Substitutions in a nanobody designed against ClpS

The starting design is a 121-residue nanobody whose three CDR loops sit against a largely helical surface of ClpS, the ATP-dependent Clp protease adapter protein, from Actinomycetes. All structures and binding effects here come from computation, not measurement.

Target sequence: MTQPTSSPAPSEEQTSAPSWRTVVHDDPINLMSYVAWVFESYFGFDAMTANRLMMEVHTRGRAVVSSGSREAMETDVQAMHTYGLLATIEGDS

Starting nanobody: QVQLVESGGGMVQPGGSLRLSCAASGFSVSVFPMSWVRRAPGKGPEWVSTIRARGGSRSYADSVKGRFTISRDNAKNTLYLQMNSLKPEDTALYYCARNDFDDLTGLFEHWGQGTQVTVSS

Predicted starting complex, target first:
Amino acid sequence: MTQPTSSPAPSEEQTSAPSWRTVVHDDPINLMSYVAWVFESYFGFDAMTANRLMMEVHTRGRAVVSSGSREAMETDVQAMHTYGLLATIEGDS
Amino acid sequence: QVQLVESGGGMVQPGGSLRLSCAASGFSVSVFPMSWVRRAPGKGPEWVSTIRARGGSRSYADSVKGRFTISRDNAKNTLYLQMNSLKPEDTALYYCARNDFDDLTGLFEHWGQGTQVTVSS
């Protein structure tokens, strides 16, 4: 006769959102040191993390630099464009 | 055009407080790191504080830590420096600055004209 009163577990869809990403792409114009500086200056990464992400952009053509809500990622993409970097938003599949 | 205009300086007794303002135009204070720098009479520039763009993490010189607070108001596009427990050695011309990338072709620095803070009994 006893029923648990606990809520059902959240669905996997609810626990996986938000899932948008800001992606910075390699470009032939900007210095690698400039790109790392932008990552430190805007995102607040330490120097090691900023250089690792910059190297990922350079060697793999792209790097994910932030994730979150669509609005927050659109803001981050616009900030990257203000710095003159190539950036796009991606949704989770 | 990038412009920075400091205000709020003045004369104050030791132990007193002042709040400096820096009105920015031509860019958003939320996108670039912003700093306060001071120049005491007869001395070179001394870094005081920086607020980073995203997340707004803040850092301070040891000489002002615990007494000064950097902040910004994005809606007013304005940077602030709250200075408490002021000491005579805080006497200086205070500038706000936008932190720019220093590249091989030159320095990219944007400074205001400064606001004078004088701490004396």
């Amino acid at each position: 006769m006893t029923q648990p009163t606990s809520s059902p577990a959240p669905s996997e869809e609810q626990t996986s959102a938000p899932s948008w990403r800001t992606v910075v792409h390699d470009d032939p114009i900007n210095l690698m040191s400039y790109v790392a500086w932008v990552f430190e200056s805007y995102f607040g990464f330490d120097a090691m993390t900023a250089n690792r992400l910059m190297m990922e952009v350079h060697t793999r053509g792209r790097a994910v630099v932030s994730s979150g809500s669509r609005e927050a990622m659109e803001t981050d993409v616009q900030a990257m464009h203000t710095y003159g970097l190539l950036a796009t938003i991606e949704g989770d599949s | 055009q990038v412009q920075l205009v400091e205000s709020g300086g003045g004369m104050v007794q030791p132990g007193g407080s002042l709040r400096l303002s820096c009105a920015a135009s031509g860019f958003s204070v939320s996108v670039f790191p912003m700093s306060w720098v001071r120049r005491a009479p007869g001395k070179g520039p001394e870094w005081v504080s920086t607020i980073r763009a995203r997340g707004g993490s803040r850092s301070y010189a040891d000489s002002v830590k615990g007494r000064f607070t950097i902040s910004r108001d994005n809606a007013k596009n304005t940077l602030y420096l709250q200075m408490n427990s002021l000491k005579p050695e805080d006497t200086a011309l205070y500038y706000c600055a936008r932190n720019d990338f220093d590249d091989l072709t030159g320095l990219f620095e944007h400074w205001g004209q400064g606001t004078q803070v004088t701490v004396s009994s």

Numbering is sequential along each chain and follows no antibody scheme. In CDR1, Val31 and Phe32 rest against target Thr82 and Tyr83, and Pro33 meets target Ser41. In CDR2, Arg52 hydrogen-bonds to the backbone of target Glu40, Ala53 touches target Tyr42, and Arg54 reaches target Tyr42, Phe43 and Asp76. In CDR3, Phe101 lies across target Ser33, Tyr34 and Trp37. Each candidate carries substitutions in the nanobody and is compared with the parent, the best design up to that point.

The first candidate, p.Ser28Pro, replaces a CDR1 serine that has no consistent contact with the target. Predicted binding is greatly improved, and this becomes the parent. Pro28 touches target Thr82, and binder Val31 gains contact with target Ala79. Proline restricts the backbone, so it may hold CDR1 in a shape that fits this helix.

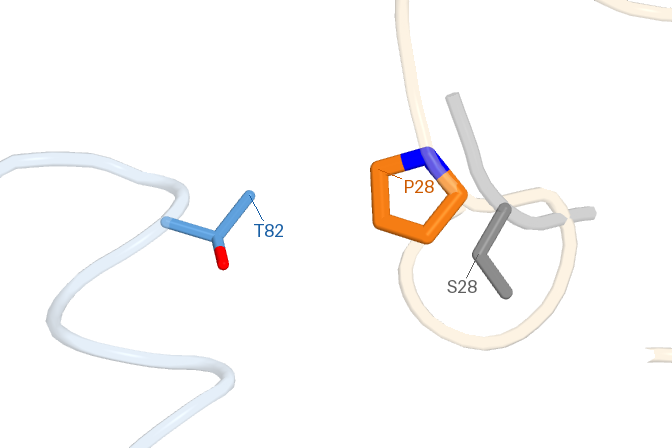
The p.Ser28Pro substitution beside target Thr82, with the old side chain gray, the new one orange and the target blue. Throughout, dashed lines are the polar contacts of just the one model drawn; a bond that most other predictions lack is treated as absent in the text.

In p.Val31Ile/p.Phe101Trp, the valine being replaced contacts target Ala79, Thr82 and Tyr83, with a hydrogen bond from its backbone to that tyrosine, while the phenylalanine covers target Ser33, Tyr34 and Trp37. Predicted affinity is much lower. No reliable pose emerges; either larger side chain could crowd its site, but their effects cannot be separated.

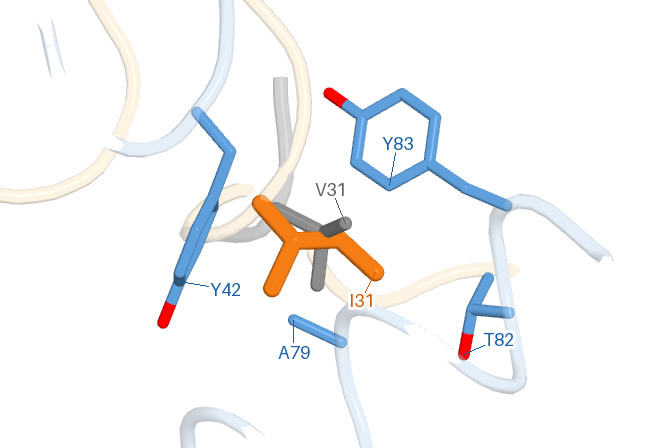
The p.Val31Ile site with target Tyr42, Ala79, Thr82 and Tyr83.

In CDR3, p.Leu107Pro changes a leucine that makes no stable target contact. Predicted binding is essentially unchanged, and the parent stays. The proline touches target Trp37, apparently with little net benefit.

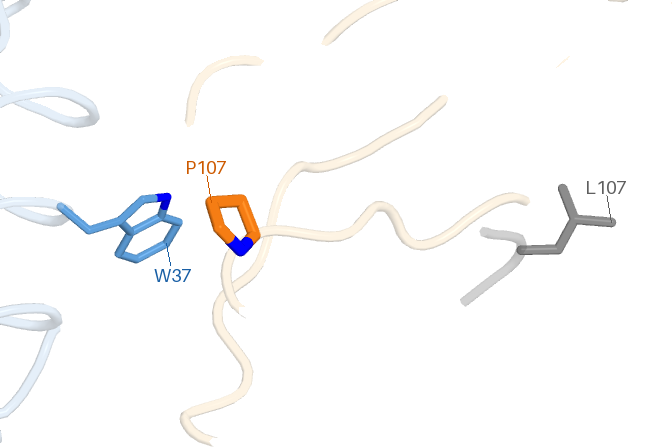
The p.Leu107Pro site and target Trp37, with the old binder overlaid on the new pose.

The pair p.Arg54Tyr/p.Phe101Leu alters the phenylalanine over target Trp37 and the CDR2 arginine. That arginine lies against target Tyr42 and Phe43, shares a backbone-to-backbone hydrogen bond with the former, and forms a salt bridge with target Asp76. The pair is predicted to weaken binding greatly. The nanobody cannot be placed with confidence, perhaps because it loses both a charge pair and the phenylalanine ring.

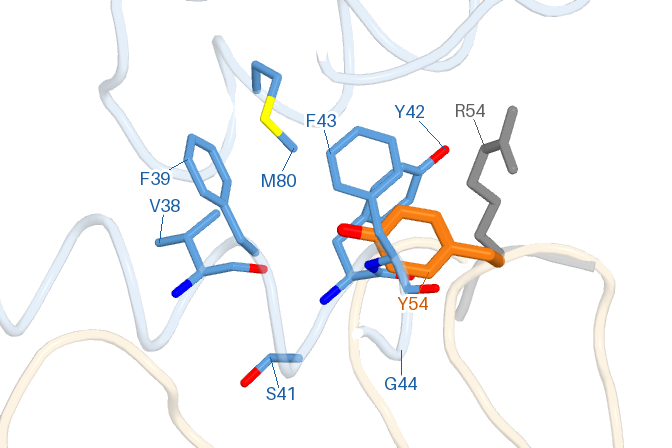
The p.Arg54Tyr variant overlaid on the parent's pose, with target Val38, Phe39, Ser41, Tyr42, Phe43, Gly44 and Met80.

With p.Val31Met, only the valine facing target Ala79, Thr82 and Tyr83 changes. Predicted affinity is far lower. There is no dependable pose, but a long, flexible methionine plausibly fits poorly where compact valine lets the backbone approach the helix.

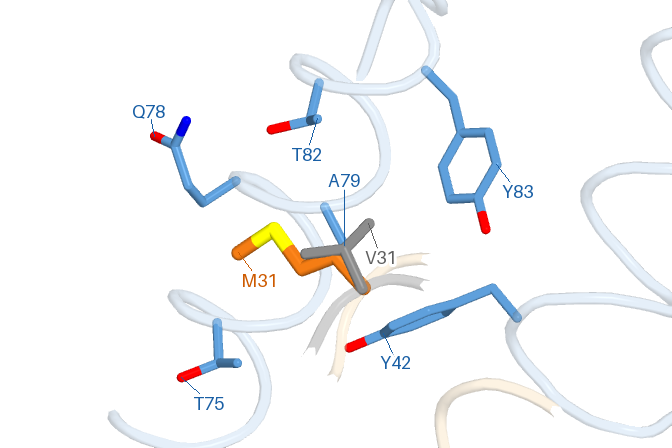
The p.Val31Met site among target Tyr42, Thr75, Gln78, Ala79, Thr82 and Tyr83.

One position along, p.Phe32Met replaces a ring that touches target Tyr83 in this parent. Predicted binding is reduced. Methionine reaches target Trp37, Ser41 and Tyr83, and binder Phe101 gains target Leu31, but binder Val31 loses target Thr82. A wider reach may not make up for the support a rigid ring gives CDR1.

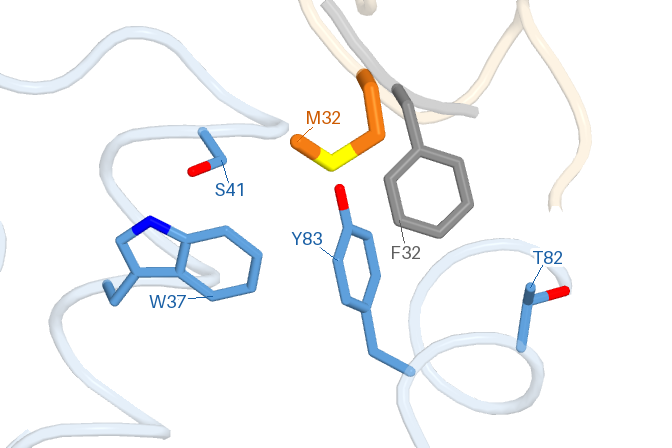
The p.Phe32Met site with target Trp37, Ser41, Thr82 and Tyr83.

Candidate p.Arg54Ser changes the arginine that engages target Tyr42, Phe43 and Asp76. It is predicted to weaken binding sharply and yields no trustworthy pose. Short, neutral serine probably supplies neither the salt bridge nor the surface that lies against the aromatic residues.

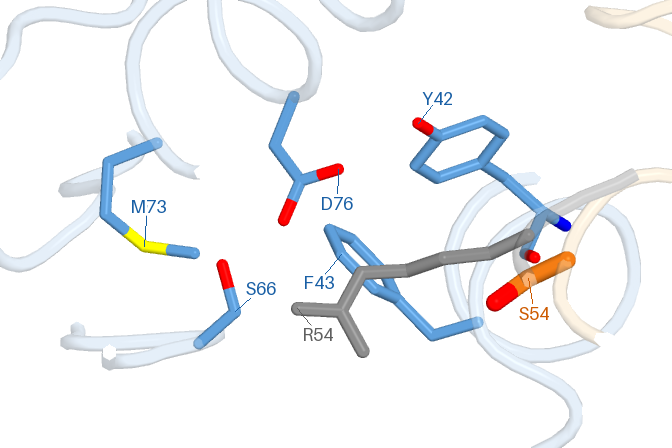
The p.Arg54Ser site with target Tyr42, Phe43, Ser66, Met73 and Asp76.

Back in CDR1, p.Pro28Tyr exchanges the proline resting on target Thr82. Predicted binding is greatly reduced. Tyrosine, like the original serine, finds no lasting contact, suggesting that proline's shape matters more here than bulk.

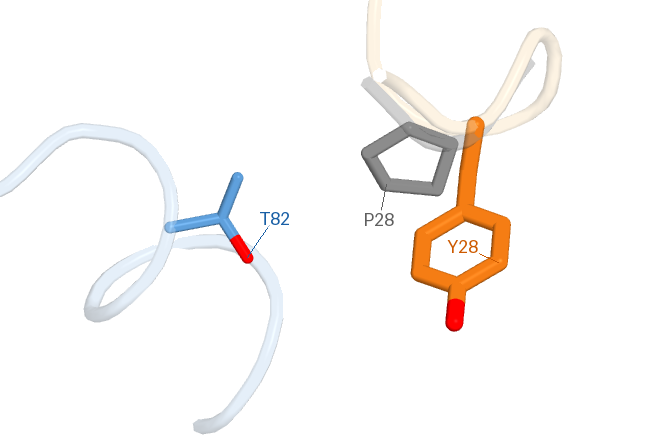
The p.Pro28Tyr site beside target Thr82.

The CDR3 substitution p.Asn99Met replaces an asparagine that only grazes target Trp37. Predicted affinity is higher, and Met99 joins Pro28 in the parent. Methionine is just as marginal a neighbor of the tryptophan, so its contacts do not explain the gain.

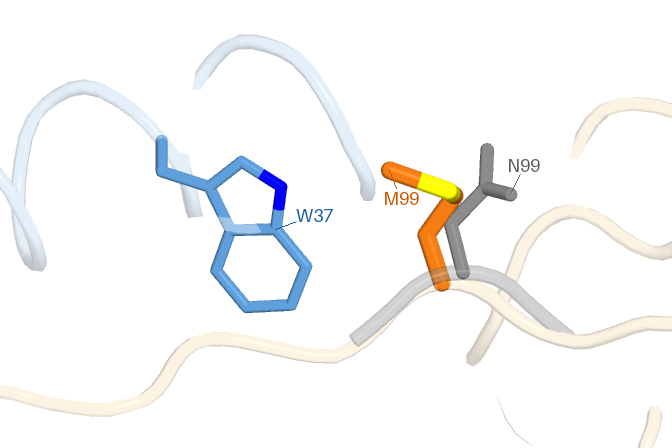
The p.Asn99Met site near target Trp37.

Candidate p.Phe101Ile changes the ring spanning target Ser33, Tyr34 and Trp37. Predicted binding is much reduced. Isoleucine keeps both aromatic neighbors but loses the serine; a branched aliphatic group probably covers this helix less well than a flat ring.

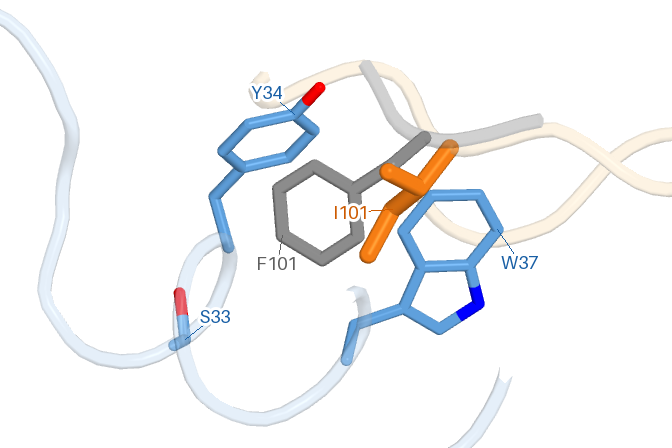
The p.Phe101Ile site with target Ser33, Tyr34 and Trp37.

Taken alone, p.Arg54Tyr replaces the arginine at target Tyr42, Phe43 and Asp76. Predicted affinity is far lower, with no reliable placement. This substitution is therefore damaging even with binder Phe101 intact, likely because tyrosine cannot pair with the aspartate's charge.

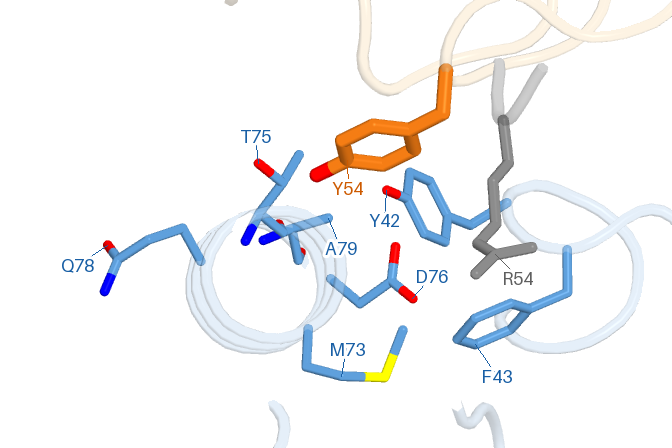
The p.Arg54Tyr variant overlaid on the parent's pose, with target Tyr42, Phe43, Met73, Thr75, Asp76, Gln78 and Ala79.

The combination p.Val31Ile/p.Phe101Tyr revisits the valine on target Ala79, Thr82 and Tyr83 and the phenylalanine on target Ser33, Tyr34 and Trp37. It is predicted to weaken binding greatly. Ile31 keeps the backbone hydrogen bond but trades packing against target Tyr83 for Tyr42, and binder Pro28 loses target Thr82. Tyr101 retains the aromatic contacts and hydrogen-bonds to target Ser33. A displaced CDR1 or the cost of burying a hydroxyl could be responsible; neither substitution is isolated.

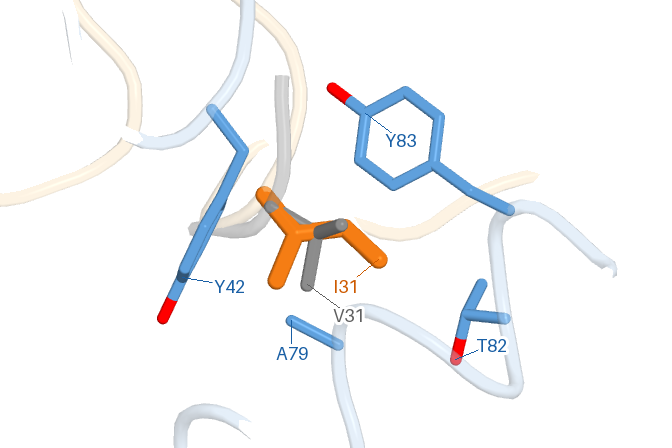
The p.Val31Ile site against target Tyr42, Ala79, Thr82 and Tyr83.

In p.Pro33Gln/p.Arg54His, the proline on target Ser41 changes along with the arginine paired with target Asp76. Predicted binding is severely reduced, and the pose is uncertain. Histidine is shorter than arginine and mostly neutral, which could suffice as a cause, leaving the proline's role unresolved.

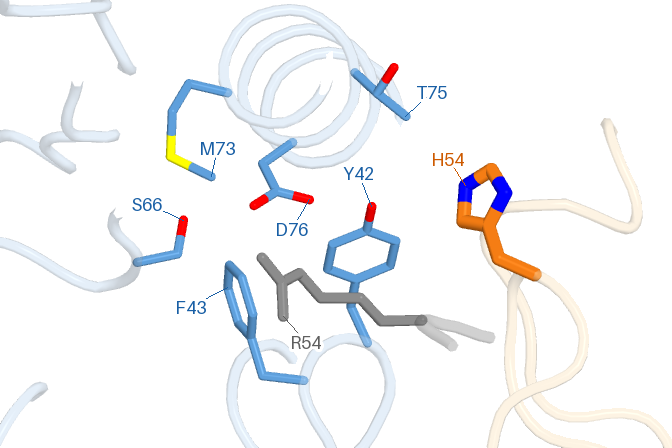
The p.Arg54His variant overlaid on the parent's pose, with target Tyr42, Phe43, Ser66, Met73, Thr75 and Asp76.

Candidate p.Asp103Ile replaces a CDR3 aspartate that touches target Leu31 in the current parent. Predicted affinity is lower. Isoleucine touches the same leucine, so the contacts offer no explanation, though aspartate may better suit the loop or surrounding water.

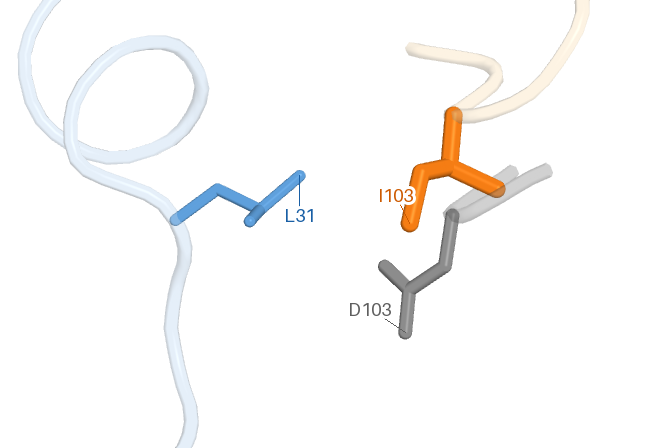
The p.Asp103Ile site beside target Leu31.

With p.Met99Glu, an acidic residue replaces the methionine at the fringe of target Trp37. Predicted binding is about the same, and Met99 stays. Glutamate lies against the tryptophan and hydrogen-bonds to it, a gain perhaps offset by stripping water from its charge.

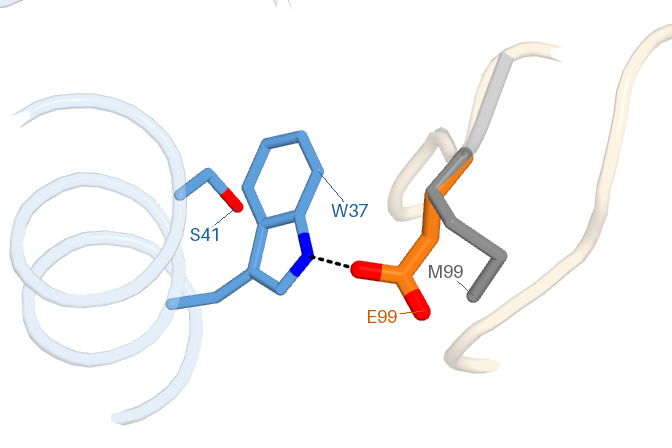
The p.Met99Glu site with target Trp37 and Ser41.

The pair p.Phe32Lys/p.Leu107Tyr changes a phenylalanine now touching target Thr82 and Tyr83 and a leucine now touching target Trp37. Predicted affinity is much lower. No convincing pose is available, so a partly buried lysine charge and a crowded tyrosine both remain possible causes.

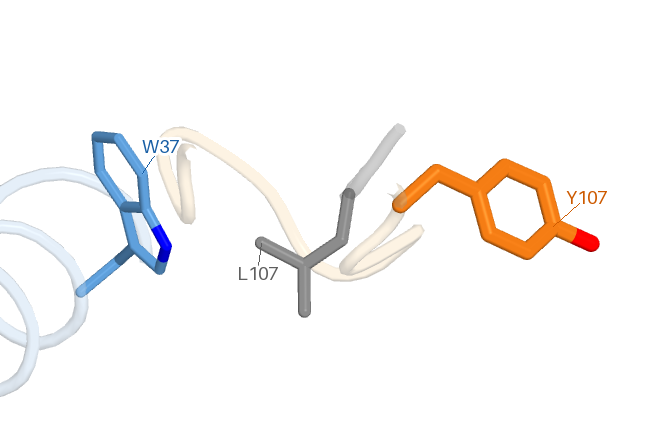
The p.Leu107Tyr variant overlaid on the parent's pose, with target Trp37.

Within CDR3, p.Asp100Tyr/p.Leu107Pro replaces an aspartate that just brushes target Trp37 and the leucine resting against it. The pair is predicted to strengthen binding and is carried forward. Tyr100 remains peripheral and Pro107 keeps the tryptophan contact, so the contacts do not account for the gain, which may reflect loop shape. Proline alone made little difference in an earlier parent, but that does not establish tyrosine as the cause here.

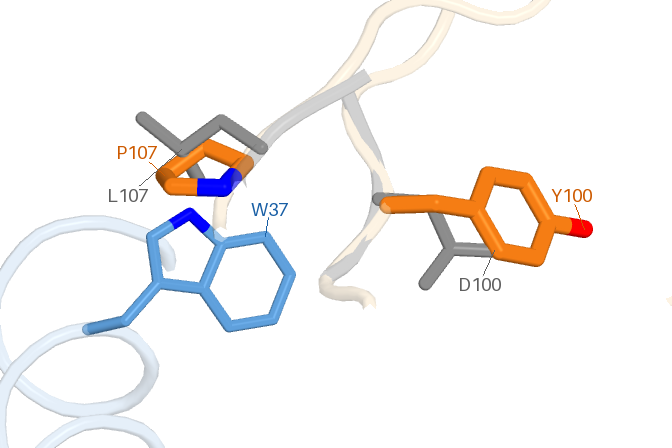
The p.Asp100Tyr/p.Leu107Pro sites around target Trp37.

The best design overall is p.Ser28Pro/p.Asn99Met/p.Asp100Tyr/p.Leu107Pro. Its predicted binding is greatly improved over the start, and its interface is modelled with confidence.

Final nanobody: QVQLVESGGGMVQPGGSLRLSCAASGFPVSVFPMSWVRRAPGKGPEWVSTIRARGGSRSYADSVKGRFTISRDNAKNTLYLQMNSLKPEDTALYYCARMYFDDLTGPFEHWGQGTQVTVSS

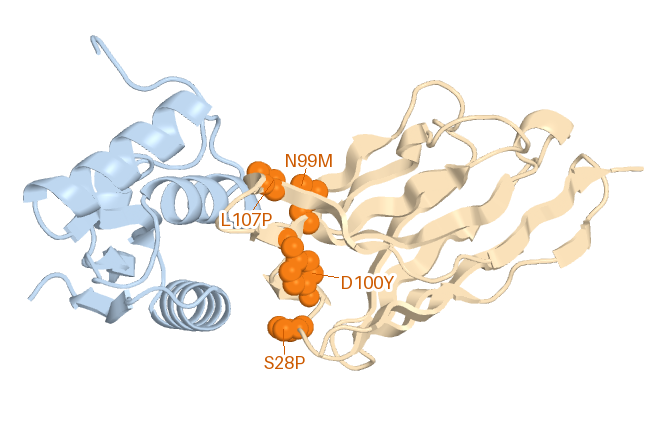
The final complex, with the target pale blue, the binder pale orange and side chains that differ from the start as orange spheres.

Against this face of ClpS, the predictions favor three anchors. One is a closely fitted CDR1 on target Ala79, Thr82 and Tyr83, with proline at binder position 28, compact valine at 31 and phenylalanine at 32. Another is binder Arg54, long enough to lie along target Tyr42 and Phe43 and positively charged to pair with target Asp76. The third is the flat, nonpolar ring of binder Phe101 over target Ser33, Tyr34 and Trp37. Elsewhere in CDR3, they favor methionine or glutamate at 99, aspartate at 103, and Tyr100 together with Pro107. They disfavor tyrosine at 28, more bulk at 31, a neutral residue at 54 and loss of the ring at 32 or 101. An added contact or hydrogen bond does not by itself mean higher predicted affinity.